Antibody recognition of a Paenibacillus HPr family phosphocarrier protein

Target sequence: MIRQTVVVPFEEGMHIRPANDLVQITAKFQSDIQFEREDEAADGKSVMEIMLLGAEHGNEILVTVDGEDEQAAMDAVKNFFQSKDGQT

Starting antibody Fv, numbered sequentially along each chain: VH: EVQLVESGGGLVQPGGSLRLSCAASGFEDERGRMHWVRQAPGKGLEWVAVILMHSGVNAYADSVKGRFTISADTSKNTAYLQMNSLRAEDTAVYYCARREGRKTKQVFYWGQGTLVTVSS VL: DIQMTQSPSSLSASVGDRVTITCRASQDRSNRFAWYQQKPGKAPKLLIYSASKLSSGVPSRFSGSGSGTDFTLTISSLQPEDFATYYCQQYDISRLTFGQGTKVEIK

Predicted starting complex, target first:
Amino acid sequence: MIRQTVVVPFEEGMHIRPANDLVQITAKFQSDIQFEREDEAADGKSVMEIMLLGAEHGNEILVTVDGEDEQAAMDAVKNFFQSKDGQT
Amino acid sequence: EVQLVESGGGLVQPGGSLRLSCAASGFEDERGRMHWVRQAPGKGLEWVAVILMHSGVNAYADSVKGRFTISADTSKNTAYLQMNSLRAEDTAVYYCARREGRKTKQVFYWGQGTLVTVSS
Amino acid sequence: DIQMTQSPSSLSASVGDRVTITCRASQDRSNRFAWYQQKPGKAPKLLIYSASKLSSGVPSRFSGSGSGTDFTLTISSLQPEDFATYYCQQYDISRLTFGQGTKVEIK
């Protein structure tokens, strides 16, 4: 199990478009993926739950990944949040 | 100091409509989420819907999906529940509940409820 | 969909008794779990949040324990004002799921 913090880089927050893009990445992994903010926990493979997290630009999200491919999954999630800097 | 006030309950015939309101005051975080929870007479608590006040992102219990619509007016710090195609089993006290959303606290504040009676 | 199995559905007890109410979630909830007290005609009152944390103004005779799927509310010495219905509740990001309730009655 790996836990790391990421920061939302999107000006409009975790809306439908970035949430959808993120899930297309996370759904490929066997590991369980969870995003936490303000004591709410979202299934990292559910677009609706990620949107309900209500995360805005600059908010911190705790990412928890647990499974056989957890390092690869965490690396992909971190890259997603880093590579989206400056988009829209 | 924190208050949630429900209104709009009443007696309605099956197939009818009602609109409930939940006005919030005294909350530090204007970007909270609002829940509706109902309780049929002599029964337990049933979650109905949630809305993020700012974005309008929402979700519903299966029992009301397609019949109820949750909405928000952030300028009035008020959430609404539009209830259509009402059935006898929708008879309940309807509570709104809101969590303090800026801190790691998971404390829910509840209104006093508004009674909806669906009867012919 | 997370199911909550609360037990017992009712119990009779005397003032001073130790009361234990249990709740089981169908899936792991970690500590996203709460307990409520409700008296007739009143809104639910939060007792315990985050599985074990006492809400402000709640007497220390109330305690919560457990994590994952099995959770317990304990009243160490029942008082006259504690006769009420108690609900367990899980919360995830979208929904609140409640147990069916436990009515605590005077013996």
């Amino acid at each position: 199990m790996i836990r790391q913090t990421v920061v939302v880089p999107f000006e409009e927050g975790m809306h439908i478009r970035p949430a959808n893009d993120l899930v297309q990445i996370t759904a490929k992994f066997q590991s369980d993926i969870q995003f936490e903010r303000e004591d709410e926990a979202a299934d990292g493979k559910s677009v609706m739950e990620i949107m309900l997290l209500g995360a805005e630009h600059g908010n911190e999200i705790l990412v928890t990944v647990d499974g056989e491919d957890e390092q690869a999954a965490m690396d992909a999630v971190k890259n997603f949040f880093q590579s989206k800097d400056g988009q829209t | 100091e924190v208050q949630l006030v429900e209104s709009g309950g009443g007696l309605v015939q099956p197939g009818g409509s009602l609109r409930l309101s939940c006005a919030a005051s005294g909350f530090e975080d204007e970007r909270g989420r609002m829940h509706w929870v109902r309780q049929a007479p002599g029964k337990g608590l049933e979650w109905v819907a949630v809305i993020l006040m700012h974005s309008g992102v929402n979700a519903y219990a299966d029992s009301v999906k397609g019949r109820f619509t949750i909405s928000a007016d952030t300028s009035k710090n008020t959430a609404y529940l539009q209830m259509n195609s009402l059935r006898a089993e929708d008879t309940a006290v309807y509570y709104c509940a809101r969590r303090e959303g800026r801190k790691t606290k998971q404390v829910f504040y509840w209104g006093q409820g508004t009674l909806v009676t669906v009867s012919s | 969909d997370i199911q909550m199995t609360q037990s017992p559905s009712s119990l009779s007890a005397s003032v001073g008794d130790r009361v234990t109410i249990t709740c089981r979630a169908s899936q792991d909830r970690s500590n996203r779990f709460a307990w409520y007290q409700q008296k007739p005609g009143k809104a639910p009152k939060l007792l315990i949040y985050s599985a074990s944390k006492l809400s402000s103004g709640v007497p220390s005779r109330f305690s919560g324990s457990g994590s994952g799927t099995d959770f317990t509310l304990t009243i160490s010495s029942l008082q006259p004002e504690d006769f009420a219905t108690y609900y367990c509740q899980q919360y995830d990001i979208s929904r609140l799921t409640f147990g069916q309730g436990t009515k605590v009655e005077i013996k």

All structures and binding outcomes here were computed predictions, and none was measured experimentally.

Variant 1. The substitution VH R33K, in CDR-H1, replaced an arginine that lay against target E40 and hydrogen-bonded to the backbone of target L52. Our calculations indicated that it favored complex formation. Lysine kept the backbone bond and formed a salt bridge with E40, perhaps because its compact charged tip could reach both partners. This became the working design.

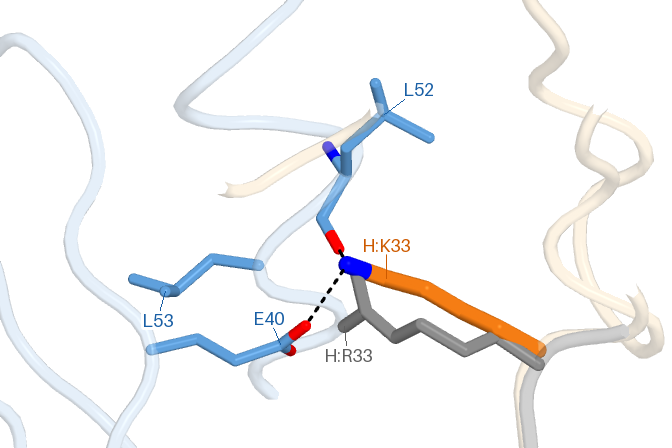
VH R33K beside target E40, L52 and L53, with the old side chain gray, the new one orange and target residues blue. Throughout, dashed lines are the polar contacts of just the one model drawn; some don't hold up in repeat predictions, and the text doesn't count them.

Variant 2. VL D92F, in CDR-L3, replaced an aspartate that only grazed target E40. With it, the binder was predicted to hold the target much more firmly. Phenylalanine rested against target Q34 and A41, and its backbone hydrogen-bonded to that of A41. VL R32 gained a salt bridge to target E36 and a bond to the target D39 backbone, while VL I93 lost several contacts. Covering the target's strands while removing a negative charge near its acidic residues probably explained the gain. The substitution joined the working design.

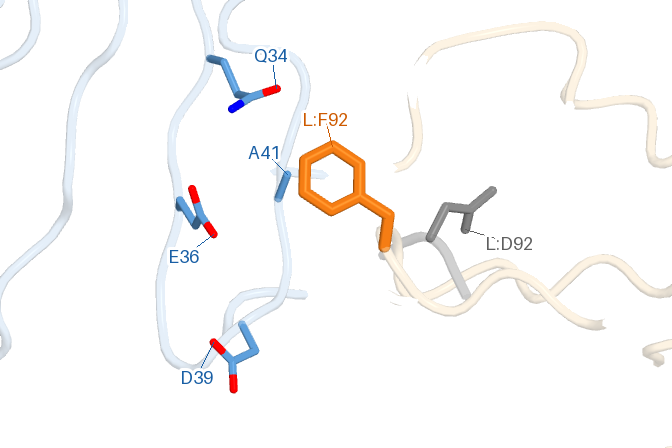
VL D92F with target Q34, E36, D39 and A41.

Variant 3. VH R102H and VL R32P were made together. Both arginines had formed salt bridges with target D39, and VL R32 had also engaged the D39 backbone and target E36. With the pair in place, predicted binding fell. Histidine merely brushed target E38, proline scarcely reached D39, and VL F92 lost its backbone bond. Withdrawing positive charge from this acidic patch was the likely cause, though neither substitution could be blamed separately.

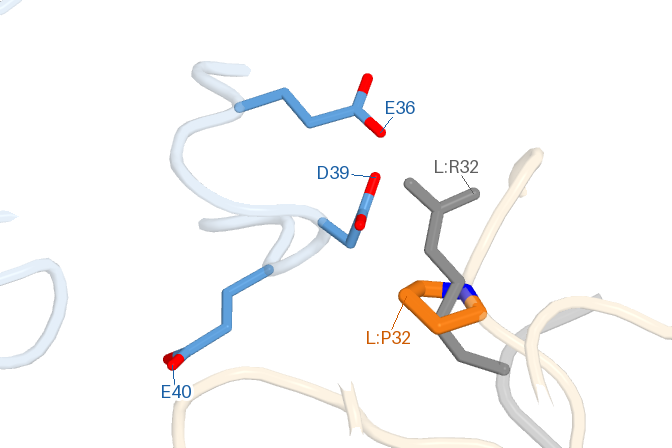
VL R32P with target E36, D39 and E40.

Variant 4. VH G101Y was combined with VL Y91H. The glycine had made no consistent target contact, and VL Y91 had lightly touched target D39 and E40. Computed binding strength seemed far lower than for the working design. The new tyrosine met target E38 and the histidine bonded to the D39 backbone, but VH K33 and R99 lost their packing against E40, and VL F92 left target Q34. The new contacts may have come at the expense of better ones.

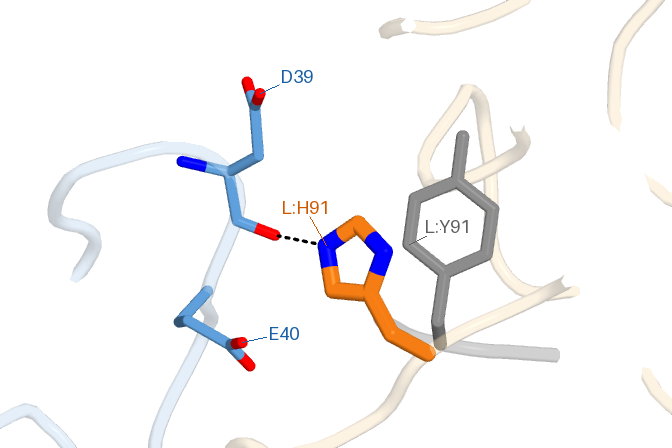
VL Y91H with target D39 and E40.

Variant 5. VH T104G, at a CDR-H3 position without lasting target contact, accompanied VL Y91H, again replacing the tyrosine at the edge of target D39 and E40. Our calculations indicated that the pair strongly disfavored complex formation. Glycine made no regular contact, histidine leaned on E40, and the backbone bond to target A41 passed from VL F92 to VL I93. A displaced CDR-L3 or a more flexible CDR-H3 could have contributed.

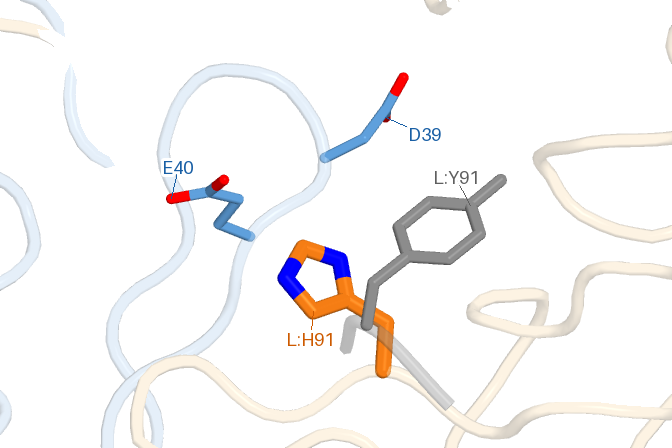
VL Y91H near target D39 and E40.

Variant 6. VL S30K, replacing a CDR-L1 serine with no regular target partner, was paired with VL Y91H at the margin of target D39 and E40. The modelled binder held the target much less firmly. Histidine remained peripheral, lysine approached the similarly charged target R3, and VL R32 lost its packing and backbone bond with D39. Repulsion was a plausible factor, suggesting that positive charge did not suit every part of this surface.

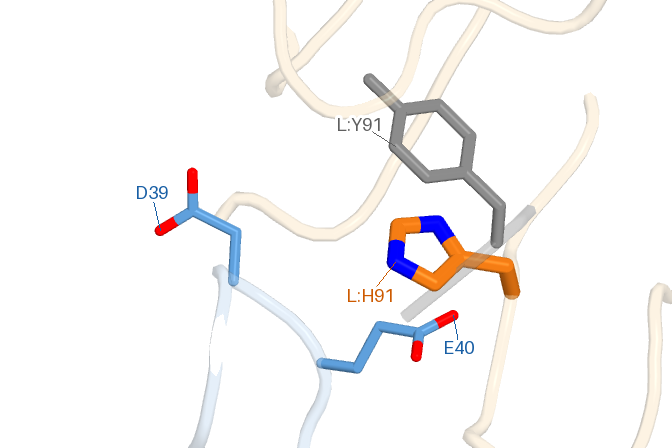
VL Y91H alongside target D39 and E40.

Variant 7. VL R95L replaced a CDR-L3 arginine that had no persistent contact with the target. With leucine in place, predicted binding fell. The new side chain just reached target L52, and VL I93 gained contact with target E49. These contacts did not explain the decline; the arginine may have supported the loop or attracted the acidic surface from a distance.

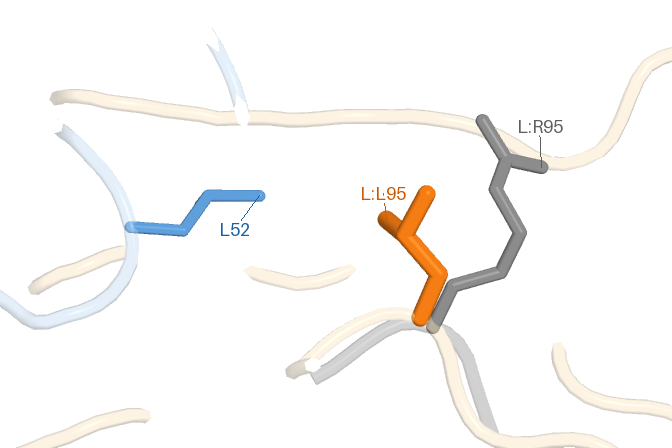
VL R95L with target L52.

Variant 8. VL Y91H was made alone, removing the tyrosine that skimmed target D39 and E40. Its predicted binding strength seemed lower than that of the working design. Histidine hydrogen-bonded to E40, but the binder shifted, separating VL F92 from target Q34 and breaking the bond between VH K33 and the target L52 backbone. All variants carrying this histidine fared worse, suggesting that tyrosine helped position the surrounding residues despite its slight contact.

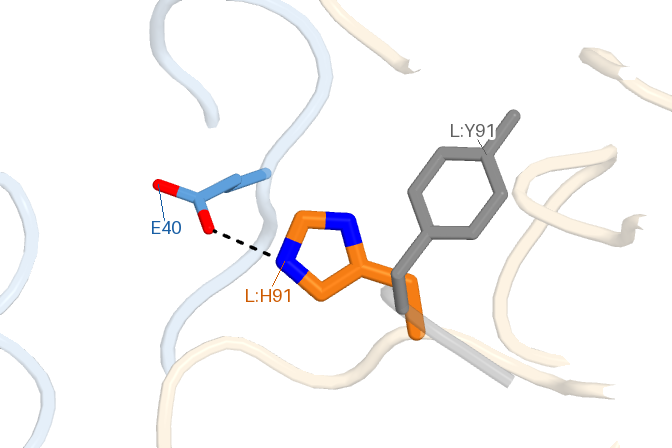
VL Y91H with target E40.

Variant 9. VH R31D and VH R99A replaced arginines that formed salt bridges with target E56 and E40, respectively. Our calculations indicated that together they strongly disfavored complex formation. Aspartate placed a negative charge near E56, and alanine had no steady partner. The lost ion pairs and added repulsion probably accounted for the result, in unknown proportions.

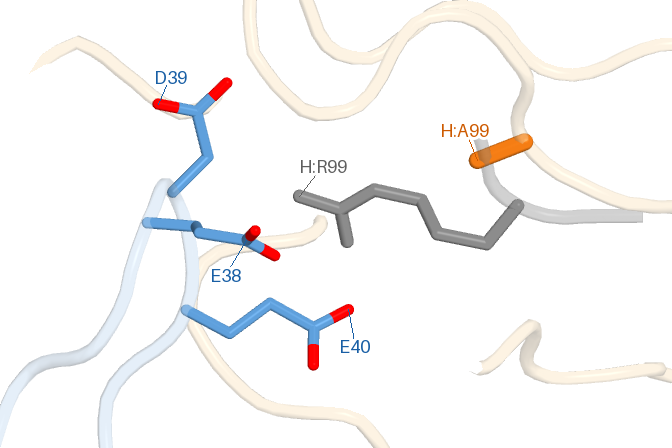
VH R99A with target E38, D39 and E40.

Variant 10. VH E28D shortened a CDR-H1 side chain that had no consistent target contact. The binder was predicted to hold the target about as firmly as before. Aspartate likewise found no partner, and conserving the charge outside the interface presumably changed little. The working design kept its glutamate.

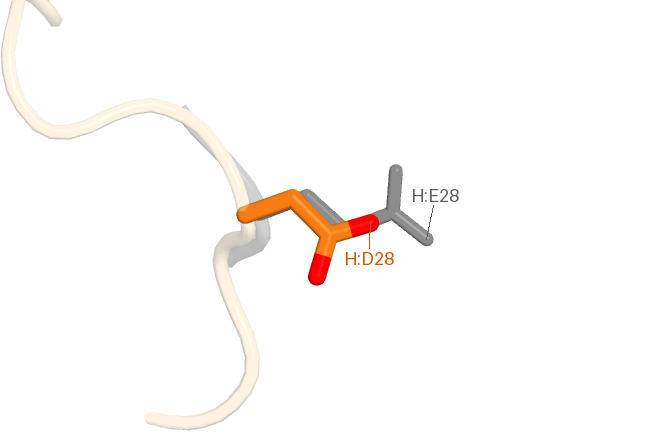
VH E28D, with no target residue near enough to be drawn.

Variant 11. VH L52E, in CDR-H2, replaced a leucine nestled against the target's own L52. With glutamate in place, predicted binding fell sharply. The complex could not be modelled reliably, so no new contacts could be assigned. A carboxylate was probably a poor match for this hydrophobic helix surface, where it would shed water without gaining a charged partner.

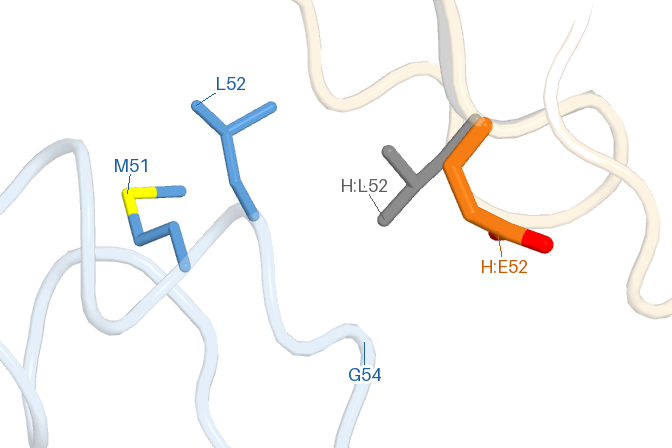
VH L52E laid onto the working design's pose, with target M51, L52 and G54.

Variant 12. VH R102D was combined with VL F92I. The arginine had paired with target D39, while the phenylalanine had covered target Q34 and A41 and made a backbone bond to A41. Computed binding strength seemed lower than for the working design. Aspartate made no lasting contact and isoleucine only grazed A41, although VL S50 and Y91 gained hydrogen bonds to D39. These apparently did not make up for the charge reversal and lost aromatic surface together.

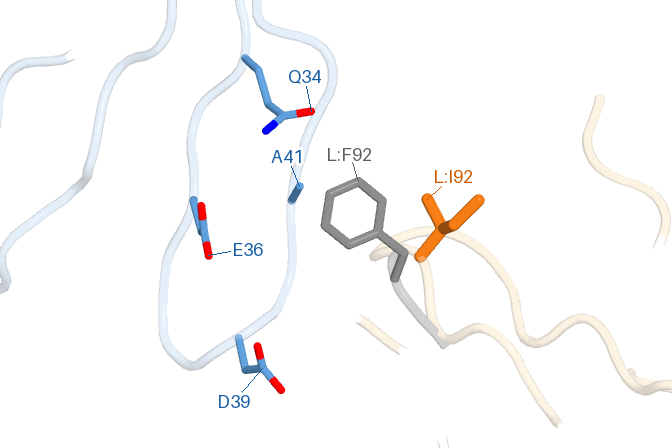
VL F92I with target Q34, E36, D39 and A41.

Variant 13. VL R32Y replaced the CDR-L1 arginine that formed salt bridges with target E36 and D39 and bonded to the D39 backbone. Our calculations indicated that it disfavored complex formation. Tyrosine lay against both residues and hydrogen-bonded to E36, but could not form ion pairs. As with proline earlier, the result suggested that this position needed positive charge.

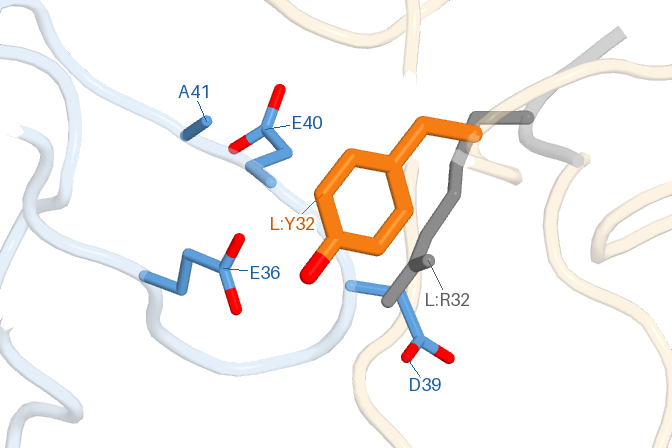
VL R32Y with target E36, D39, E40 and A41.

Variant 14. VH V57G, in CDR-H2, removed a side chain that rested on target M51 and L52. The modelled binder held the target less firmly. Glycine hardly reached either residue, though VH V50 came into contact with target L52. Reduced hydrophobic coverage of the helix was the likely cost.

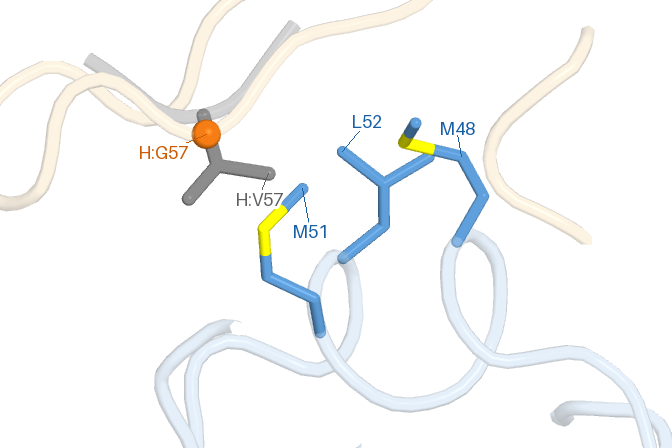
VH V57G with target M48, M51 and L52.

Variant 15. VH G101Y and VH Q106T altered CDR-H3 positions that had no stable target contact in the working design. With both in place, predicted binding rose. Tyrosine lay along target E38 and D39, threonine hydrogen-bonded to D39, and VL F92 extended its contact to target E36. Fuller coverage of the acidic loop probably helped, but neither substitution was tested alone, and VH G101Y had fared poorly alongside VL Y91H. Both were retained.

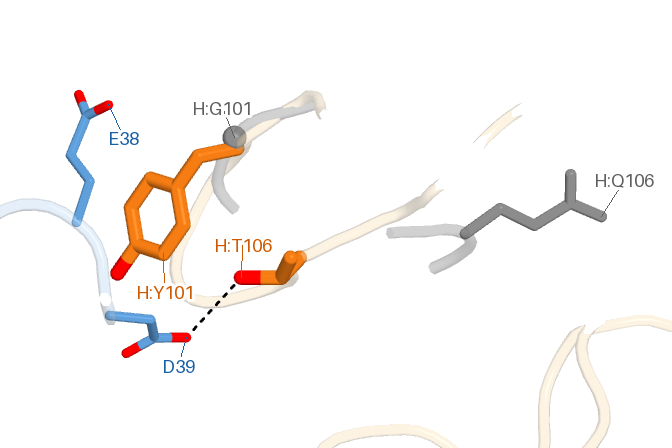
VH G101Y and VH Q106T with target E38 and D39.

The best design overall carried VH R33K, G101Y and Q106T together with VL D92F. It was predicted to bind far better than the starting antibody, and its interface was modelled with confidence.

Final sequence: VH: EVQLVESGGGLVQPGGSLRLSCAASGFEDERGKMHWVRQAPGKGLEWVAVILMHSGVNAYADSVKGRFTISADTSKNTAYLQMNSLRAEDTAVYYCARREYRKTKTVFYWGQGTLVTVSS VL: DIQMTQSPSSLSASVGDRVTITCRASQDRSNRFAWYQQKPGKAPKLLIYSASKLSSGVPSRFSGSGSGTDFTLTISSLQPEDFATYYCQQYFISRLTFGQGTKVEIK

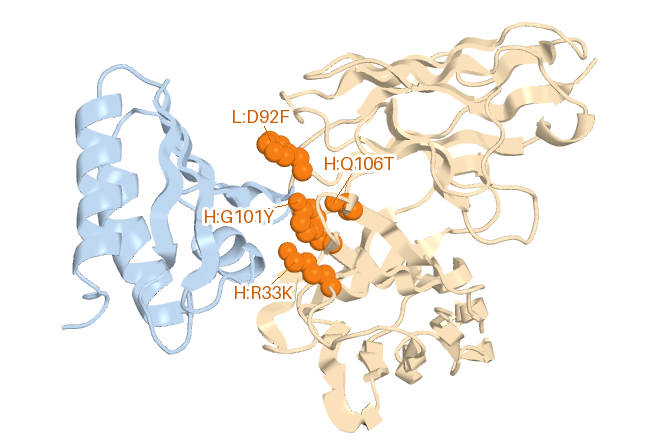
The final complex, with the target pale blue, the binder pale orange and side chains that differ from the start as orange spheres.

The predictions favored a binder that met the target's acidic residues with well-placed positive charges: VL R32 at target E36 and D39, VH K33 and R99 at target E40, and VH R31 at target E56. Lysine was preferred to arginine at VH 33. The target's helix called for hydrophobic side chains, with VH L52 and V57 covering target M51 and L52. An aromatic ring at VL 92 suited the strand surface around target Q34 and A41, while VH Y101 and T106 were favored as a pair along target E38 and D39.

The predictions also favored keeping VL Y91 and R95, despite their sparse contacts. They argued against charge or lost bulk opposite the helix and against neutralizing VL R32. Less directly, from paired substitutions, they cautioned against removing VH R102 or placing like charges near target E56 or R3.